# Side-chain replacements in a minibinder against a 2Fe-2S ferredoxin

The target is a 2Fe-2S ferredoxin from a Bacillota bacterium.

Target sequence: MKSLDDLKKIKERAQAMTELREGTEETRMVVGMGTCGIAAGARDTLAAVMDEVNTRNLRHIAVTQTGCIGLCEYEPIMSVTRHGEPKVTYGRVTPEKARQIIASHVVNGQVVGDLVISSK

Starting binder: SRREREILDRFFLGLFFFLETFEQALELLRRGEGDREELIDFLIESMEDQMRKYDRVEDIIRRVEFADHEREMLRRFDRHRRDYDRLRRNR

Co-folded model of the target and the binder:
């Protein structure tokens, strides 16, 4: 359970994040929030993404949510698209793995190959 | 439209974090943990801020079809208006 001070910080960072202008984003992250994803922990994954982006003070990041992708066995699903690069889709993305993906792929440009899934 | 979808994506990201923080603050209040007056102020201010954001996109919301998770977030937001109303009356 987070304290009120922690909750205030989360609110302030989320407000700053949602006020960013469109078209300034260099990297887009999308978390799947379909029924299967939510049951598998996608809310915690999204919260971890935002916390990591804020903690690292990453700028020019767009974070969004999407519905069911049809790959329930791989939920929670998260995709990363760096500007000018192909979209990479990751599966079974726990909060810890989301932070790893941010550090390796979003920050350093190195895809986390072990977590990449292919669609069927 | 695409522009309207982008506006809504921002609204729903904000709504996600509003719900996360509002619900946890409500739980702290129910458990009697932390400063009661500060929690109530936070809950009231947070809801009023989110209602202003909703007002700015209400016309779009009436015209767009939503994914199930978006509809559920809107239902949760609606339910919490009742908690807000009670807190507001008690100041």
């Amino acid at each position: 359970m987070k304290s009120l001070d922690d909750l205030k910080k989360i609110k302030e960072r989320a407000q700053a994040m949602t006020e960013l202008r469109e078209g300034t984003e260099e990297t887009r992250m999308v978390v799947g929030m379909g029924t299967c994803g939510i049951a598998a922990g996608a809310r915690d994954t999204l919260a971890a993404v935002m916390d990591e982006v804020n903690t690292r003070n990453l700028r020019h990041i767009a974070v969004t949510q999407t519905g069911c992708i049809g790959l329930c066995e791989y939920e929670p699903i998260m995709s990363v698209t760096r500007h000018g690069e192909p979209k990479v889709t990751y599966g079974r993305v726990t909060p810890e793995k989301a932070r790893q993906i941010i550090a390796s792929h979003v920050v350093n440009g190195q895809v986390v190959g072990d977590l990449v899934i292919s669609s069927k | 439209s695409r522009r309207e979808r982008e506006i809504l994506d921002r609204f729903f990201l904000g709504l996600f974090f509003f719900l996360e923080t509002f619900e946890q603050a409500l739980e702290l209040l129910r458990r009697g943990e932390g400063d009661r007056e500060e929690l109530i102020d936070f809950l009231i201010e947070s809801m009023e801020d989110q209602m202003r954001k909703y007002d700015r996109v209400e016309d779009i919301i009436r015209r767009v079809e939503f994914a199930d998770h978006e509809r559920e977030m809107l239902r949760r937001f609606d339910r919490h208006r009742r908690d807000y109303d009670r807190l507001r009356r008690n100041r």

All structures and binding outcomes described here are computed predictions, and none comes from an experiment.

## 1. Binder positions 6 and 46

The variant E6→R + S46→D is predicted to be neutral for binding. On helix 1, R6 gives up the contact that held E6 near the like-charged target E22. On helix 2, D46 trades serine's hydrogen bond to target K11 for a salt bridge. Despite the better charge matching, the starting design remains the parent.

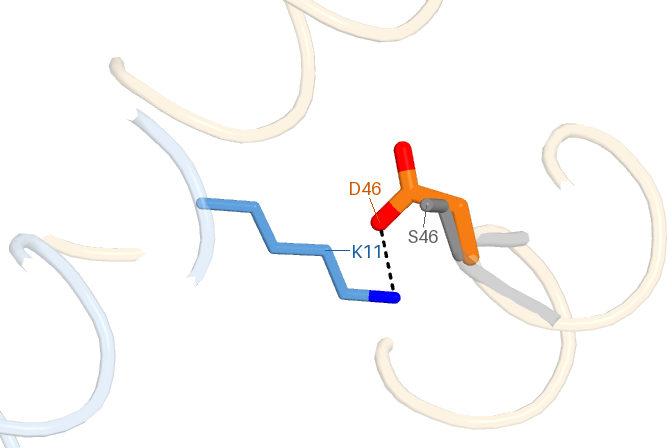
S46→D beside target K11, with the old side chain gray, the new one orange and the target residue blue. In every panel, a dashed line is a polar contact in that particular model; some don't hold up in repeat predictions, and the text doesn't count them.

## 2. Binder positions 2, 21 and 69

Predicted affinity for R2→H + T21→I + H69→F stays about the same. On helix 3, F69 keeps histidine's contacts with target M33 and T66 and adds Q65 and G67. I21 adds target K11 to L7 and I10, while position 2 makes no lasting contact. The extra packing brings no evident gain, and the parent stands.

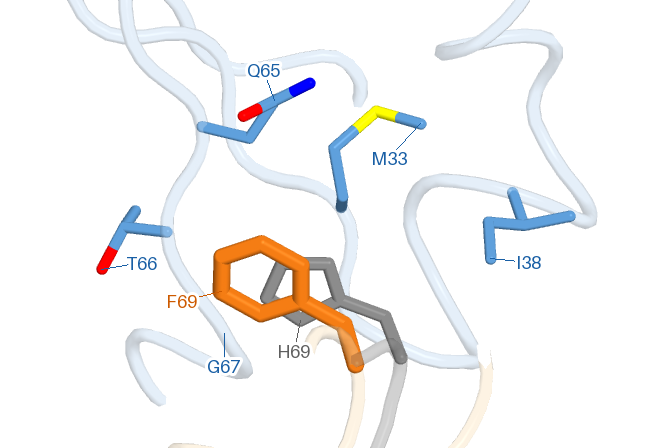
H69→F among target M33, I38, Q65, T66 and G67.

## 3. Binder positions 69 and 72

With H69→F + E72→D, computed binding improves. F69 again spreads over target M33, Q65, T66 and G67, and D72 grazes target R43, where E72 has no stable partner. A larger nonpolar ring plausibly suits this patch, but variant 2 also carries it, so F69 alone cannot take the credit. Both replacements enter the parent.

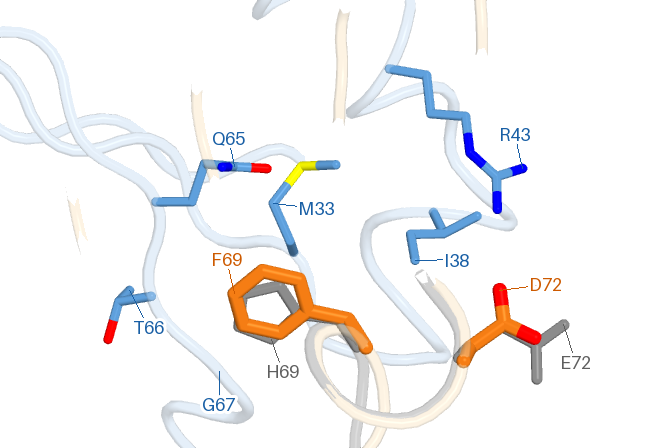
H69→F + E72→D with target M33, R43 and Q65 to G67.

## 4. Binder positions 42, 67 and 69

F42→R + A67→V + F69→L is modelled as a strongly affinity-reducing change and is dropped. No reliable complex emerges. In the parent, F42 lies against target L4, L7, K8 and K11, while loop residue A67 has no steady partner. Arginine near two lysines may be repelled, and leucine may cover less than F69 does, but these effects cannot be separated.

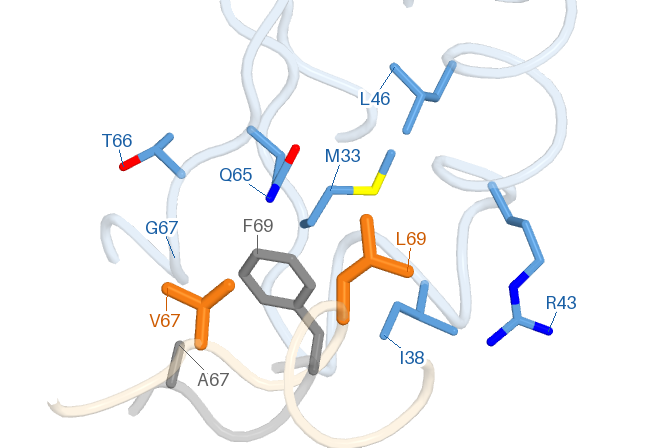
F69→L + A67→V with target M33, R43, L46 and Q65 to G67.

## 5. Binder positions 69 and 72

The F69→N + D72→E variant is predicted to engage the target less strongly than the parent, which is retained. N69 reaches only target M33, losing Q65 to G67, and E72 loses the light touch on target R43. A small polar amide seems a poor substitute for the ring, though the reversal at 72 may contribute.

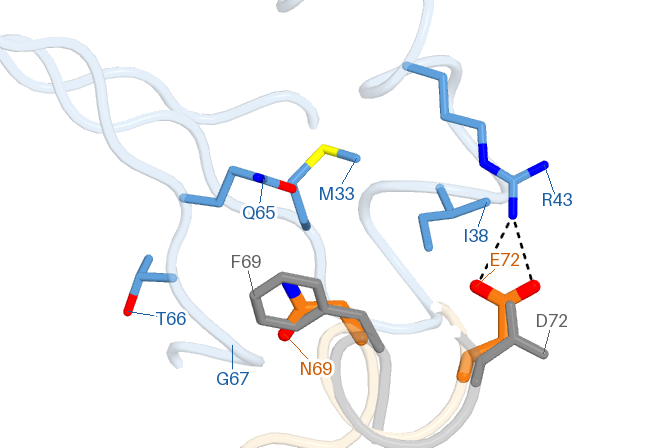
F69→N + D72→E with target M33, R43 and Q65 to G67.

## 6. Binder positions 38 and 46

E38→D + S46→R leaves the predicted interaction essentially alone, so the parent stays. Either acid at 38 merely brushes target L4. R46 replaces the hydrogen bond to target K11 with packing between like charges, and binder F42 loses that lysine. Taken with variant 1, this suggests that position 46 tolerates either charge.

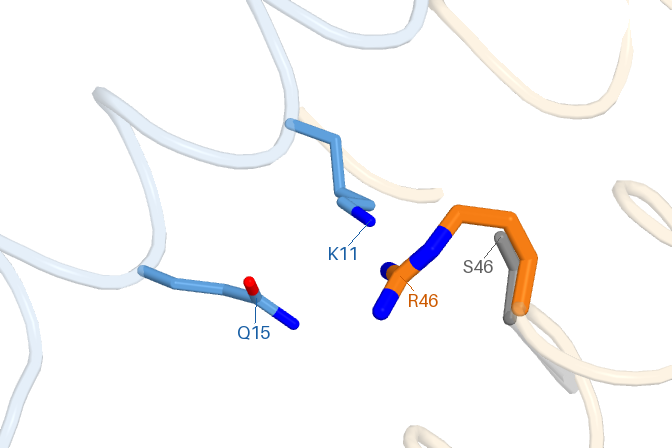
S46→R near target K11 and Q15.

## 7. Binder positions 13 and 38

The variant L13→E + E38→R is predicted to be strongly destabilizing for binding and is discarded. Its placement on the target is uncertain. The parent's L13, on helix 1, nestles among target T18, L46 and V63, where burying a carboxylate would probably be costly. Position 38 is peripheral, making it the less likely cause.

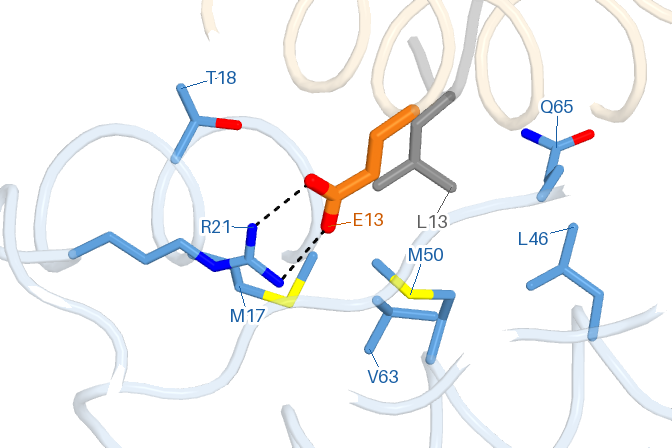
L13→E among target T18, L46, M50 and V63.

## 8. Binder positions 16 and 69

Predicted affinity for F16→M + F69→E falls sharply, and the parent is kept. The variant has no dependable binding geometry. In the parent, F16 rests on target M33, R43 and L46, and F69 also meets that methionine. Removing both rings while introducing a charge probably breaks up a shared nonpolar cluster.

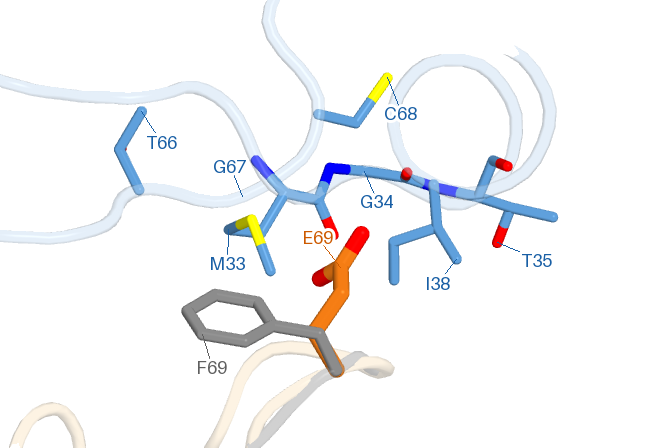
F69→E, laid onto the parent's pose, near target M33, I38, T66 and G67.

## 9. Binder positions 17 and 39

With F17→G + L39→I, modelled binding improves. Glycine surrenders the ring's packing against target A14, A47 and M50, only skimming A14. Binder F16 takes over target A47 and M50, which may compensate, although binder L13 loses target T18 and L46. I39 meets target L4 as leucine does. The contacts do not readily explain the gain. Both replacements are carried forward.

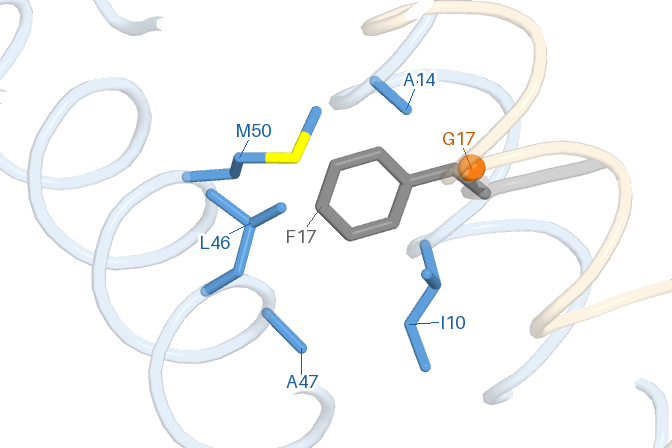
F17→G facing target A14, A47 and M50.

## 10. Binder positions 17, 20, 24 and 47

G17→F + E20→M + Q24→D + M47→F is computed to be an affinity-enhancing change and becomes the parent. The restored F17 covers target I10, A14, A47 and M50, and binder L13 regains target T18 and L46. M20 exchanges glutamate's marginal contact with target R43 for packing against I10. D24 keeps target L7, and position 47 has no steady partner. Broader nonpolar coverage may explain the gain, but no replacement is isolated.

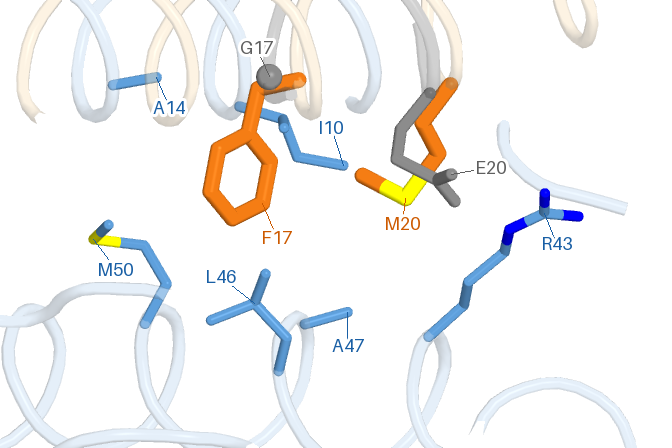
G17→F + E20→M with target I10, A14, R43, A47 and M50.

## 11. Binder positions 2, 53 and 64

The R2→H + K53→F + V64→A variant is expected to engage the target more strongly than the parent, and replaces it. On helix 2, K53 hardly reaches target Q15, whereas F53 settles against target L20. Binder I7 joins it there, and binder R10 gains a hydrogen bond to the backbone of target E19. Positions 2 and 64 make no lasting contact, so enclosing the leucine is the likeliest explanation, though unproven.

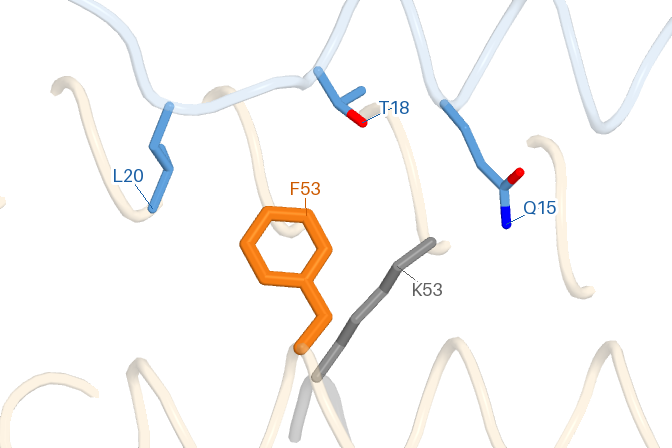
K53→F near target Q15, T18 and L20.

## 12. Binder positions 14 and 69

G14→S + F69→Q greatly weakens the predicted interaction and is not kept. S14 makes firmer contact with target T18 than glycine does, but Q69 only skims target M33 and Q65 to G67. Binder S46 also loses its hydrogen bond to target K11. Losing the ring fits the earlier pattern, although crowding at 14 remains possible.

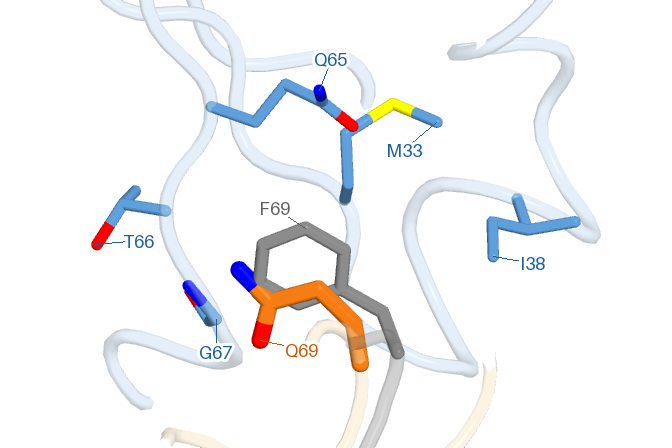
F69→Q among target M33, I38 and Q65 to G67.

## 13. Binder positions 17 and 45

The variant F17→A + E45→R is predicted to be neutral for binding, leaving the parent in place. A17 retains only faint contact with target A14 and M50, while binder F16 picks up target M50 and binder M20 moves to target A47. R45 loses a glancing contact with target K11. As in variant 9, neighbours appear to cover for the missing ring.

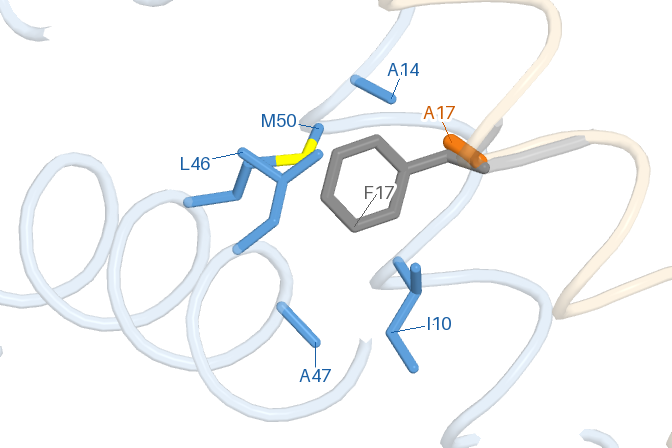
F17→A facing target A14, A47 and M50.

## 14. Binder positions 10, 16, 42 and 69

Predicted affinity for R10→K + F16→E + F42→Q + F69→Y drops steeply, so the parent stands. K10 keeps the salt bridge to target E25 but loses the backbone hydrogen bond to E19. E16 leaves target L46 and pairs with R43, which loses its bridge to binder D72. Q42 loses target L7 and K11. Y69 preserves the ring's contacts and adds a hydrogen bond to the backbone of target Q65. The new polar bonds apparently cannot repay the lost packing, and tyrosine's own effect is unresolved.

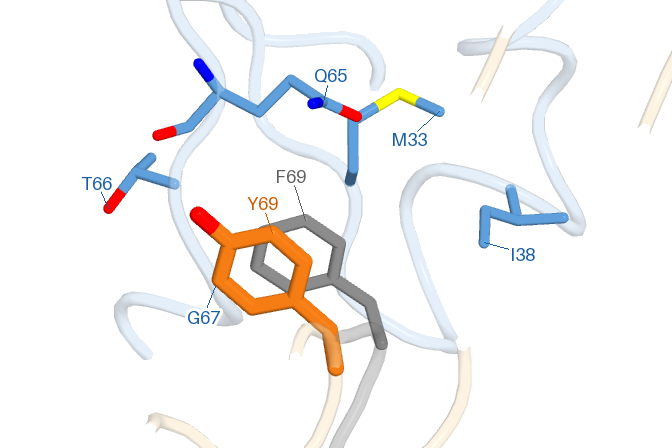
F69→Y among target M33, I38 and Q65 to G67.

## 15. Binder positions 42 and 53

With F42→H + F53→L, computed binding worsens greatly, and neither is adopted. H42 holds target L4 and K8 but loses L7 and K11, as glutamine does. L53 no longer reaches target L20, and binder I7 and R10 lose their packing there too. Both sites plausibly depend on phenylalanine's broad nonpolar face.

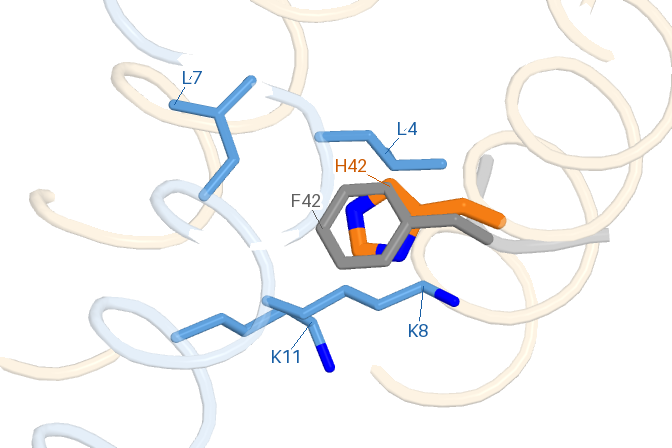
F42→H beside target L4, L7, K8 and K11.

## 16. Binder positions 9 and 28

The D9→Q + L28→V variant is predicted to engage the target less strongly than the parent and is set aside. Q9 keeps the contact with target T64. The shorter V28, on helix 1, loses target M1 and L4 and only brushes K2, while binder L13 loses target L46. Reduced reach at 28 is a reasonable explanation.

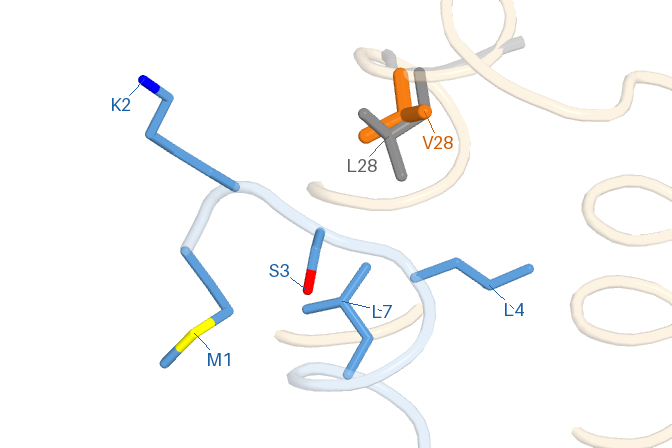
L28→V near target M1, K2 and L4.

## What the target asks of a binder

The best design is variant 11, predicted to bind far better than the start, with a confidently modelled interface. It carries R2→H + E20→M + Q24→D + L39→I + M47→F + K53→F + V64→A + H69→F + E72→D.

Final binder: SHREREILDRFFLGLFFFLMTFEDALELLRRGEGDREEIIDFLIESFEDQMRFYDRVEDIIRRAEFADFERDMLRRFDRHRRDYDRLRRNR

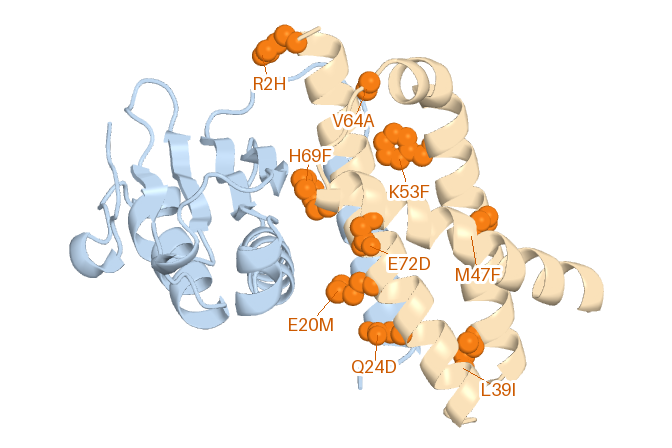
The final complex, with the target pale blue, the binder pale orange and side chains that differ from the start as orange spheres.

The predictions favor broad nonpolar contact from all three helices, although each position's role is inferred from combined replacements. On helix 1, they favor leucine at 13 against target T18, L46, M50 and V63, phenylalanine at 16 against target M33, R43 and L46, and leucine's reach at 28 toward target M1 and L4. On helix 2, they favor phenylalanine at 42, spanning target L4, L7, K8 and K11, and at 53, on target L20. On helix 3, they favor phenylalanine at 69, over target M33 and Q65 to G67, accompanied by aspartate at 72 near target R43.

Binder position 17 can accommodate small residues, and 46 either charge. The changes to avoid are charged or polar side chains at 13, 16 and 42, nonaromatic ones at 69, and smaller ones at 28 and 53. In these models, an added salt bridge does not make up for lost nonpolar packing.